The target is electron transfer flavoprotein subunit beta, and the binder is a nanobody.

Target sequence, as modelled: MSEKFIVMTYRKNRGNLVPGEMRQASNPISAERIAGAMAPRFAGVAAYAVQVDEETGDMTEPRLLARHGEIADLLAA

Starting nanobody, numbered sequentially along the chain: QVQLVESGGGLAKPGGSLRLSCVATGTDISDSLLGWYRQAPGKDRELVAEIISDDDIYYADSVKGRFTISRDDAKNAVYLQMSDLKSEDTAVYYCNIIDILKPSGLSDPPGYWGQGTRVTVSS

Co-folded model of the target and the binder:
Amino acid sequence: MSEKFIVMTYRKNRGNLVPGEMRQASNPISAERIAGAMAPRFAGVAAYAVQVDEETGDMTEPRLLARHGEIADLLAA
Amino acid sequence: QVQLVESGGGLAKPGGSLRLSCVATGTDISDSLLGWYRQAPGKDRELVAEIISDDDIYYADSVKGRFTISRDDAKNAVYLQMSDLKSEDTAVYYCNIIDILKPSGLSDPPGYWGQGTRVTVSS
């Protein structure tokens, strides 16, 4: 498990908020800055710190670093 | 294939100046987060400066007021002007490019990185 920093976009699909695309950043500062730069292009953008199993790619324990606009729970089942 | 080539490193005296350059090929930097990182011997790589746009620039506290990051999208390049150099600035400097408009997977380290250019500040 290792900590990674990601930016997730969100878009509306017929009134429902759905996750879009992911970007990775090298550190939490860069993740927050990427989220801010992307914010005008999407319904929502959020930066997170997550734990990643480097062999499987599984993500757990998301921690919100920045939020812009409308976002959803990253790990909502 | 993406290649980043850093240049401009070398030996400087305290109080001196160097200008680092990083030229990218195989990718367009215009929609990217561009950064300079450094790694001193025995230490972790650290963020020095990064730029999204002329109005969106970050500097580490240790270099604020002494270093200036800039970009030239027409030349596909990012620069670091280093002034008032100190011995603690001795490190290998790396440029980093993260495309913020294209989806990515997870990688370690993320984005594109050069091979580095060595800066040595000594009396």

Every structure and every verdict on binding below was computed by prediction; none was measured in the laboratory.

The first round paired two mutations in the binder's CDR2, Asp56Tyr and Ile57Leu. In the starting design, Asp56 formed a salt bridge with the target's Arg33 and also hydrogen-bonded to it through its own backbone. Its neighbor Ile57 made only slight contact with the same arginine. Together, the two mutations were predicted to diminish binding, so the starting design remained the incumbent. The model could not place either new side chain with confidence. Tyrosine carries no negative charge to pair with Arg33, which probably contributed, but the round cannot separate the two changes.

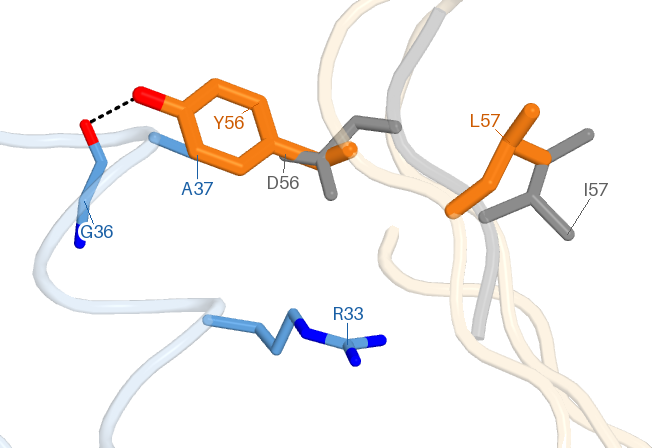
Asp56Tyr and Ile57Leu near the target's Arg33, Gly36 and Ala37, with the old side chains in gray, the new ones in orange and the target's residues in blue. In every panel, a dashed line is a polar contact in that particular model; the description keeps to bonds found in a majority of the models.

The second round tested Leu106Ile in CDR3. Leu106 lay against a largely nonpolar patch of the target's strands, touching Met22, Gln24, Val52 and Met59. The predicted effect was neutral, and the incumbent stayed as it was. Isoleucine kept the contacts with Met22, Gln24 and Met59, gained one with Lys4 and lost the one with Val52. The two side chains are equally large and equally greasy, which may be why the exchange came out even.

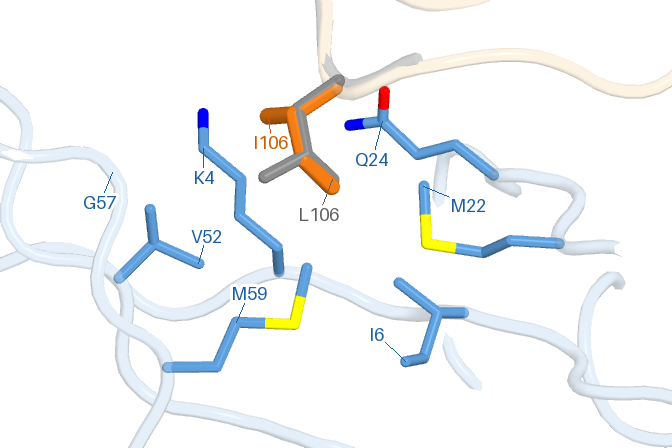
Leu106Ile beside the target's Lys4, Ile6, Met22, Gln24, Val52, Gly57 and Met59.

Next came Pro103Trp, also in CDR3. Pro103 rested against the target's Glu21 and Arg23, two strand residues with long, charged side chains. The tryptophan variant scored below the incumbent, which was kept. No reliable position emerged for the new side chain, so its contacts are unknown. Tryptophan is far bulkier than proline, and a lack of room for it is a reasonable inference.

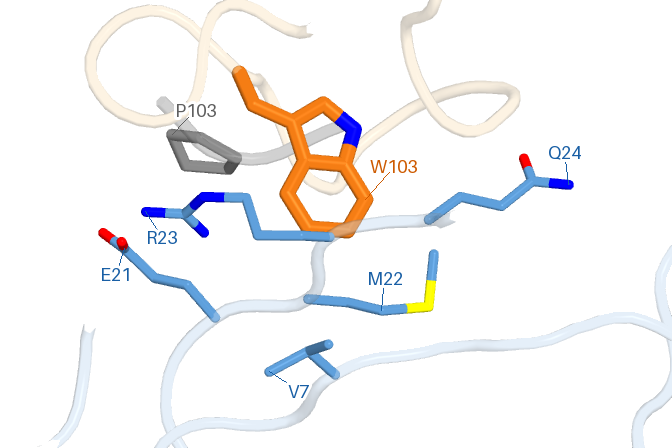
Pro103Trp laid onto the earlier design's pose, with the target's Val7, Glu21, Met22, Arg23 and Gln24.

The fourth round tried Ile98Thr, near the start of CDR3. Ile98 made only light contact with the target's Gln24, Ala25, Ser26 and Ile34. Predicted affinity was higher with threonine, and Ile98Thr was carried forward in a new incumbent. Thr98 itself touched less than isoleucine had, grazing only Gln24 and Ile34. Elsewhere, the binder's Tyr37 gained hydrogen bonds to Ser26 and Ser30, and Leu47 now packed against Ile29. Against that, Lys102 and Ser107 each lost a backbone hydrogen bond, to Arg23 and Gln24 respectively, and Leu106 lost its contact with Gln24. The contacts at position 98 do not explain the gain; the changes around Tyr37 and Leu47 may have helped.

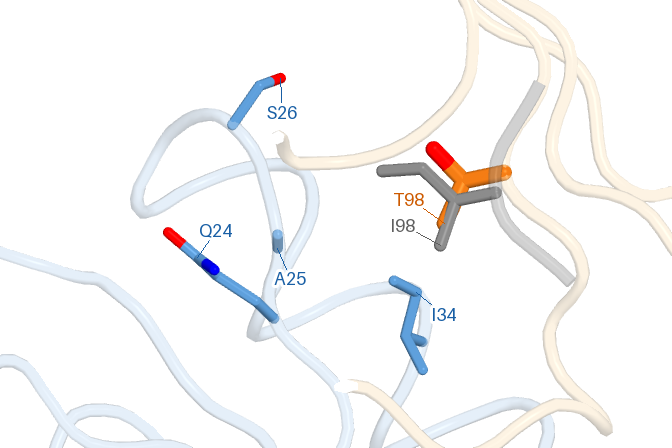
Ile98Thr near the target's Gln24, Ala25, Ser26 and Ile34.

The fifth round made the mutation Ser104Met in CDR3. Ser104 was paired with the target's Met22, backbone to backbone, while its side chain hydrogen-bonded to the backbone of Gln24. Methionine was predicted to diminish binding, and the incumbent with Thr98 stood. The model was unsure where the new residue would sit. Methionine is much longer than serine, so crowding against the strand is one plausible cause.

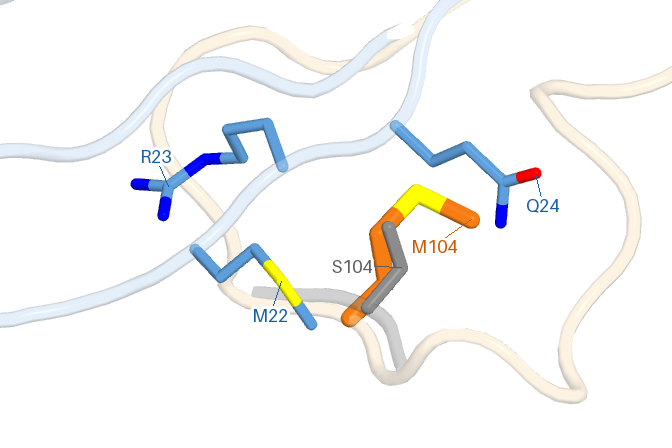
Ser104Met beside the target's Met22, Arg23 and Gln24.

Two separate parts of the binder changed in the sixth round: Ile52Pro in CDR2 and Pro110Ala in CDR3. Ile52 packed against Arg33 and Ala37 on a target helix. Pro110 covered Gln24, Ala25 and Ser26, where a strand runs into a loop. The double mutant scored far below the incumbent, which was retained. Neither replacement could be placed confidently. Both new side chains are smaller than the ones they replaced, so lost packing may have contributed, but the round does not show which mutation did the damage.

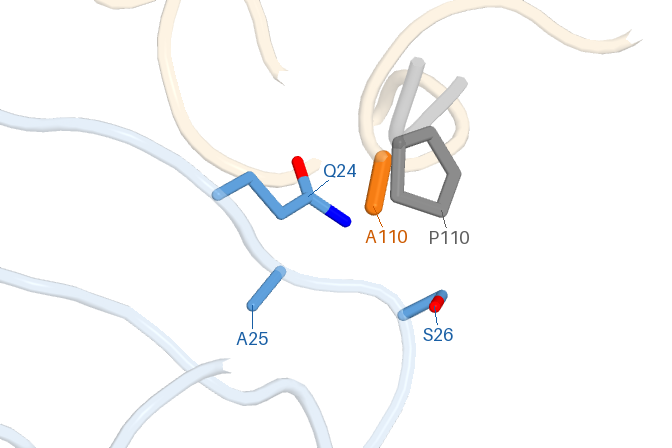
Pro110Ala near the target's Gln24, Ala25 and Ser26.

In the seventh round, Gly105Thr put a side chain on a CDR3 residue that had none. Gly105 hydrogen-bonded to the target's Gln24 through its backbone. Predicted affinity was essentially unchanged, and the incumbent kept its glycine. Thr105 preserved the same backbone bond, and its side chain added no listed contact. Because the interaction belongs to the backbone, it could plausibly survive a modest change of side chain.

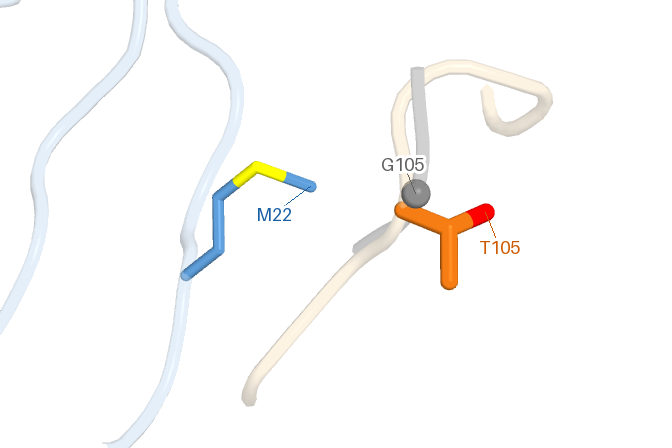
Gly105Thr beside the target's Met22.

The eighth round combined Ile100Tyr and Leu106Val, both in CDR3. Ile100 hydrogen-bonded to Arg23 through its backbone and packed against Ile34 on the target's helix. Leu106 by this point touched Lys4, Met22, Val52 and Met59. The pair scored level with the incumbent and was not carried forward. Tyr100 kept both earlier interactions and reached Ala37 and Met38 as well, while the shorter Val106 gave up Lys4. Lys102 gained a backbone hydrogen bond to Arg23 and Pro103 packed against that residue, but Leu101 lost its own backbone bond there. Gains and losses may have offset each other, though the two mutations were never tested apart.

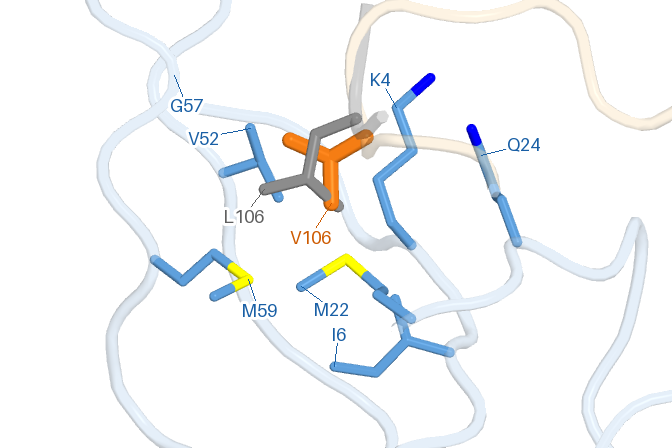
Leu106Val beside the target's Lys4, Ile6, Met22, Gln24, Val52, Gly57 and Met59.

Position 104 returned in the ninth round with Ser104Leu. The incumbent's serine still had its backbone pairing with Met22 and its side-chain hydrogen bond to the backbone of Gln24. For leucine the predicted effect was negative, so serine remained. Once more there was no trustworthy placement for the new side chain. Leucine, like methionine, is considerably larger than serine, and the same inference about limited room fits both results.

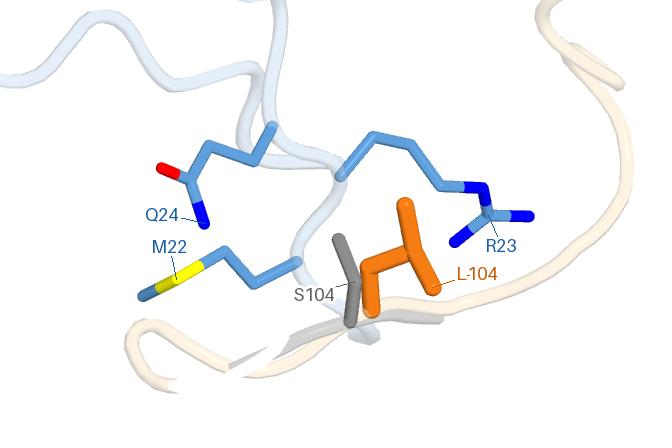
Ser104Leu beside the target's Met22, Arg23 and Gln24.

The tenth round joined Ile100Leu with Ser104Val. Ile100 contributed its backbone hydrogen bond to Arg23 and its packing on Ile34; Ser104 contributed the pairing with Met22 and the side-chain bond to Gln24's backbone. This combination was predicted to boost binding, and both mutations entered the incumbent. Leu100 reproduced the contacts of isoleucine. Val104 kept the backbone pairing with Met22 and exchanged its side-chain hydrogen bond for packing on Arg23 and Gln24. Nearby, Lys102 and Leu106 gained backbone hydrogen bonds, to Arg23 and Lys4, and Pro103 packed on Arg23; Leu33 lost its contact with Ser30, and Leu101 its backbone bond to Arg23. Valine is nonpolar but more compact than leucine or methionine, which may let it pack where they did not. Even so, the credit belongs to the pair.

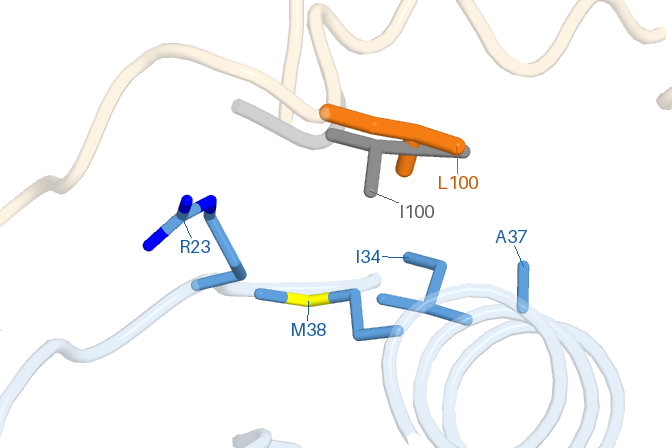
Ile100Leu near the target's Arg23, Ile34, Ala37 and Met38.

The eleventh round introduced Thr98Ser and Leu101Tyr, both in CDR3. Thr98 grazed Gln24 and Ile34, and Leu101 lightly touched Arg23 and Arg41. The double mutant scored below the incumbent, so Thr98 and Leu101 were kept. Tyr101 did pack against Met38 and Arg41, and Asp99 gained a backbone hydrogen bond to Arg23. But Tyr37 lost its hydrogen bond to Ser30, Lys102 lost its backbone bond to Arg23, and Pro103 no longer packed on that arginine. These losses may have outweighed the larger aromatic contact; which mutation caused them is unresolved.

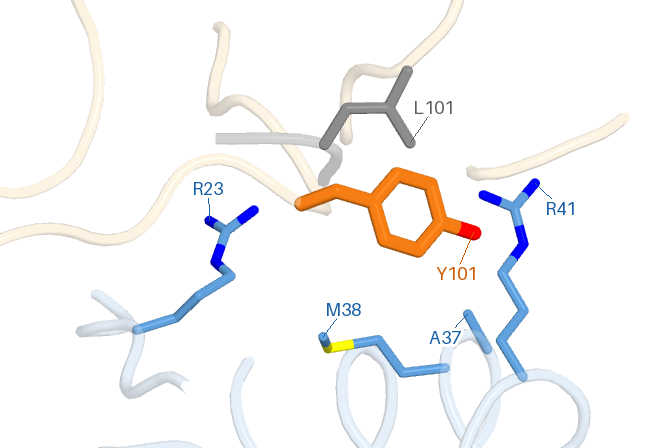
Leu101Tyr near the target's Arg23, Ala37, Met38 and Arg41.

The twelfth round placed a histidine at position 106, Leu106His. In the incumbent, Leu106 packed on Met22 and Val52, and its backbone hydrogen-bonded to Lys4 and Gln24. Predicted affinity was much lower with histidine, and leucine stayed. The model offered no dependable position for the new ring. Histidine is considerably more polar than leucine, a likely handicap against the nonpolar side chains of Met22 and Val52.

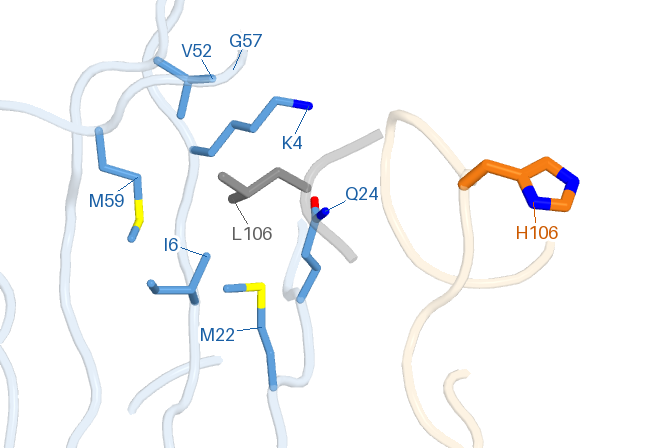
Leu106His laid onto the earlier design's pose, with the target's Lys4, Ile6, Met22, Gln24, Val52, Gly57 and Met59.

The thirteenth round removed a single hydroxyl group with Tyr58Phe in CDR2. Tyr58 packed against the target's Ile29 and Arg33. The change was predicted to diminish binding, and the incumbent kept its tyrosine. Phe58 packed on the same two residues, so the listed contacts do not account for the drop. The missing polar hydroxyl is the only chemical difference, but what it contributed is not visible here.

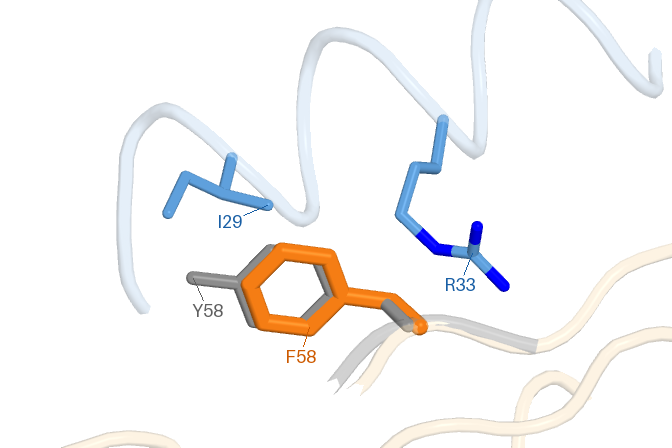
Tyr58Phe beside the target's Ile29 and Arg33.

Glu50Trp, in the fourteenth round, changed another CDR2 residue. Glu50 formed a salt bridge with Arg33 and a backbone hydrogen bond to it, and it also packed on and hydrogen-bonded to Ser30. Tryptophan scored far below the incumbent, and glutamate was retained. Its placement could not be predicted with confidence. It is large and uncharged, so losing the negative partner of Arg33 is a likely part of the cost.

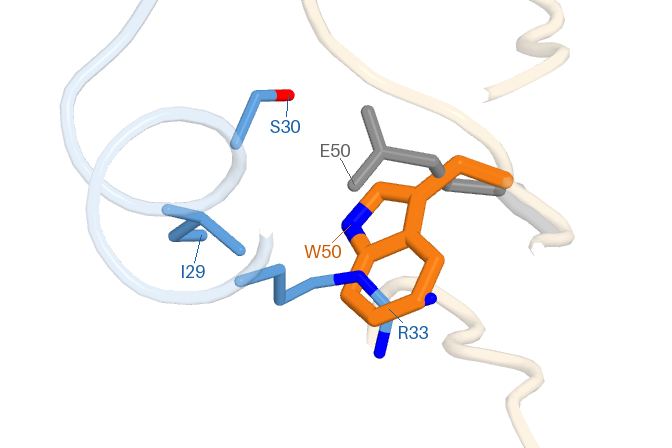
Glu50Trp laid onto the earlier design's pose, with the target's Ile29, Ser30 and Arg33.

The fifteenth round altered both of the binder's acids facing Arg33, through Glu50Gln and Asp56Trp. Each acid formed a salt bridge and a backbone hydrogen bond with that arginine, and Glu50 also held Ser30. The pair was predicted to weaken binding severely, leaving the incumbent in place. Neither new residue had a confident position. Both replacements are neutral, so the loss of charge facing Arg33 is a plausible cause, although the share of each mutation is unknown.

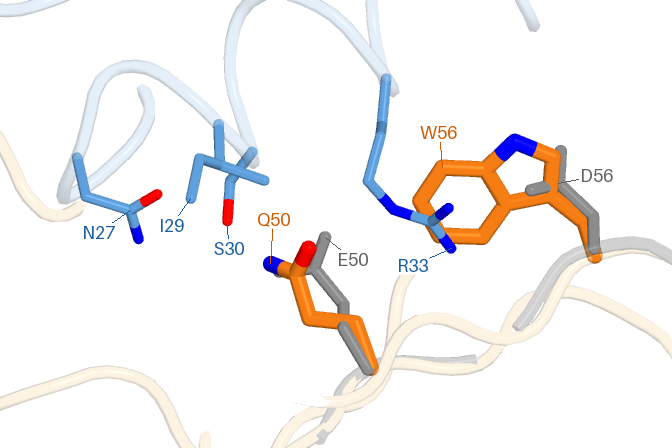
Glu50Gln and Asp56Trp laid onto the earlier design's pose, with the target's Asn27, Ile29, Ser30 and Arg33.

The sixteenth round repeated Leu106Ile, this time alongside Thr98, Leu100 and Val104. The incumbent's Leu106 packed on Met22 and Val52 and made backbone hydrogen bonds to Lys4 and Gln24. Predicted affinity was much higher with isoleucine, and the mutation was adopted. Ile106 kept both backbone bonds and both packing contacts, and added packing on Lys4, Gly57 and Met59; Lys102 lost its backbone bond to Arg23. Broader nonpolar contact is the likely reason. The same exchange had been neutral in the starting design, so its value appears to depend on the surrounding residues.

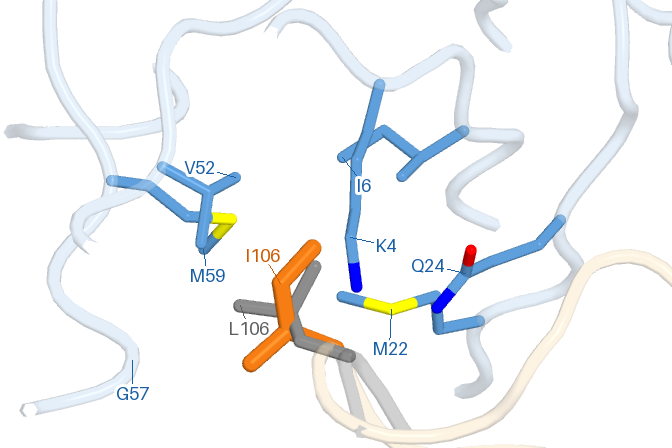
Leu106Ile beside the target's Lys4, Ile6, Met22, Gln24, Val52, Gly57 and Met59.

That last incumbent is the best design of the series. It carries Ile98Thr, Ile100Leu, Ser104Val and Leu106Ile, and it is predicted to bind far better than the starting nanobody.

Final nanobody: QVQLVESGGGLAKPGGSLRLSCVATGTDISDSLLGWYRQAPGKDRELVAEIISDDDIYYADSVKGRFTISRDDAKNAVYLQMSDLKSEDTAVYYCNITDLLKPVGISDPPGYWGQGTRVTVSS

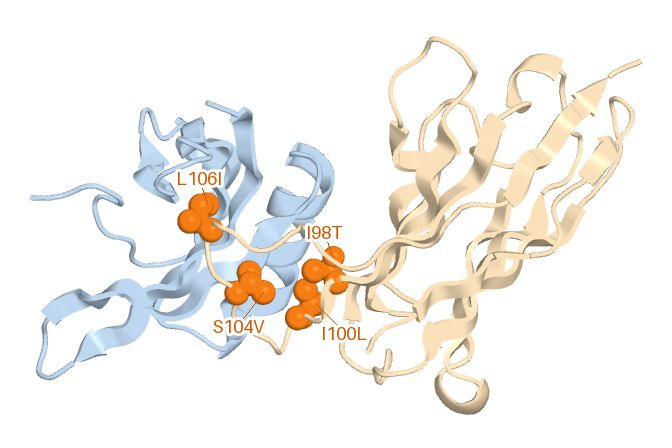
The whole final complex, with the target in pale blue, the binder in pale orange and the side chains that differ from the start as orange spheres.

Taken together, the predictions favor a binder that meets two different surfaces of this target. On the helix, Arg33 calls for negative charge. Glu50 and Asp56 supply it, and every variant that removed either acid lost predicted affinity, although only Glu50Trp was tested alone. Tyr58 is best left as tyrosine, since even phenylalanine cost something. Ile52 packs beside this site and Pro110 covers the strand's end; keeping both is prudent, though they were changed only together.

Along the strand, the need is for compact, nonpolar side chains in CDR3. Position 106 favors an aliphatic residue facing Met22, Val52 and Met59: isoleucine was best in the final setting, and histidine was strongly disfavored. Position 104 accepted valine, in company with Leu100, but not methionine or leucine. Proline at 103 was preferred to bulky tryptophan. At position 100, leucine belonged to a successful pair and tyrosine to a neutral one, so the demand there is looser. Threonine at 98 helped for reasons the contacts leave unclear, and Gly105 tolerated threonine without benefit.

What to avoid, then, is neutralizing the acids opposite Arg33, forcing large side chains in at 103 or 104, and putting a polar ring at 106. A mutation that gains contacts of its own can still lose overall, as the pair containing Leu101Tyr did, and one that is neutral in one background may be worth retesting in another.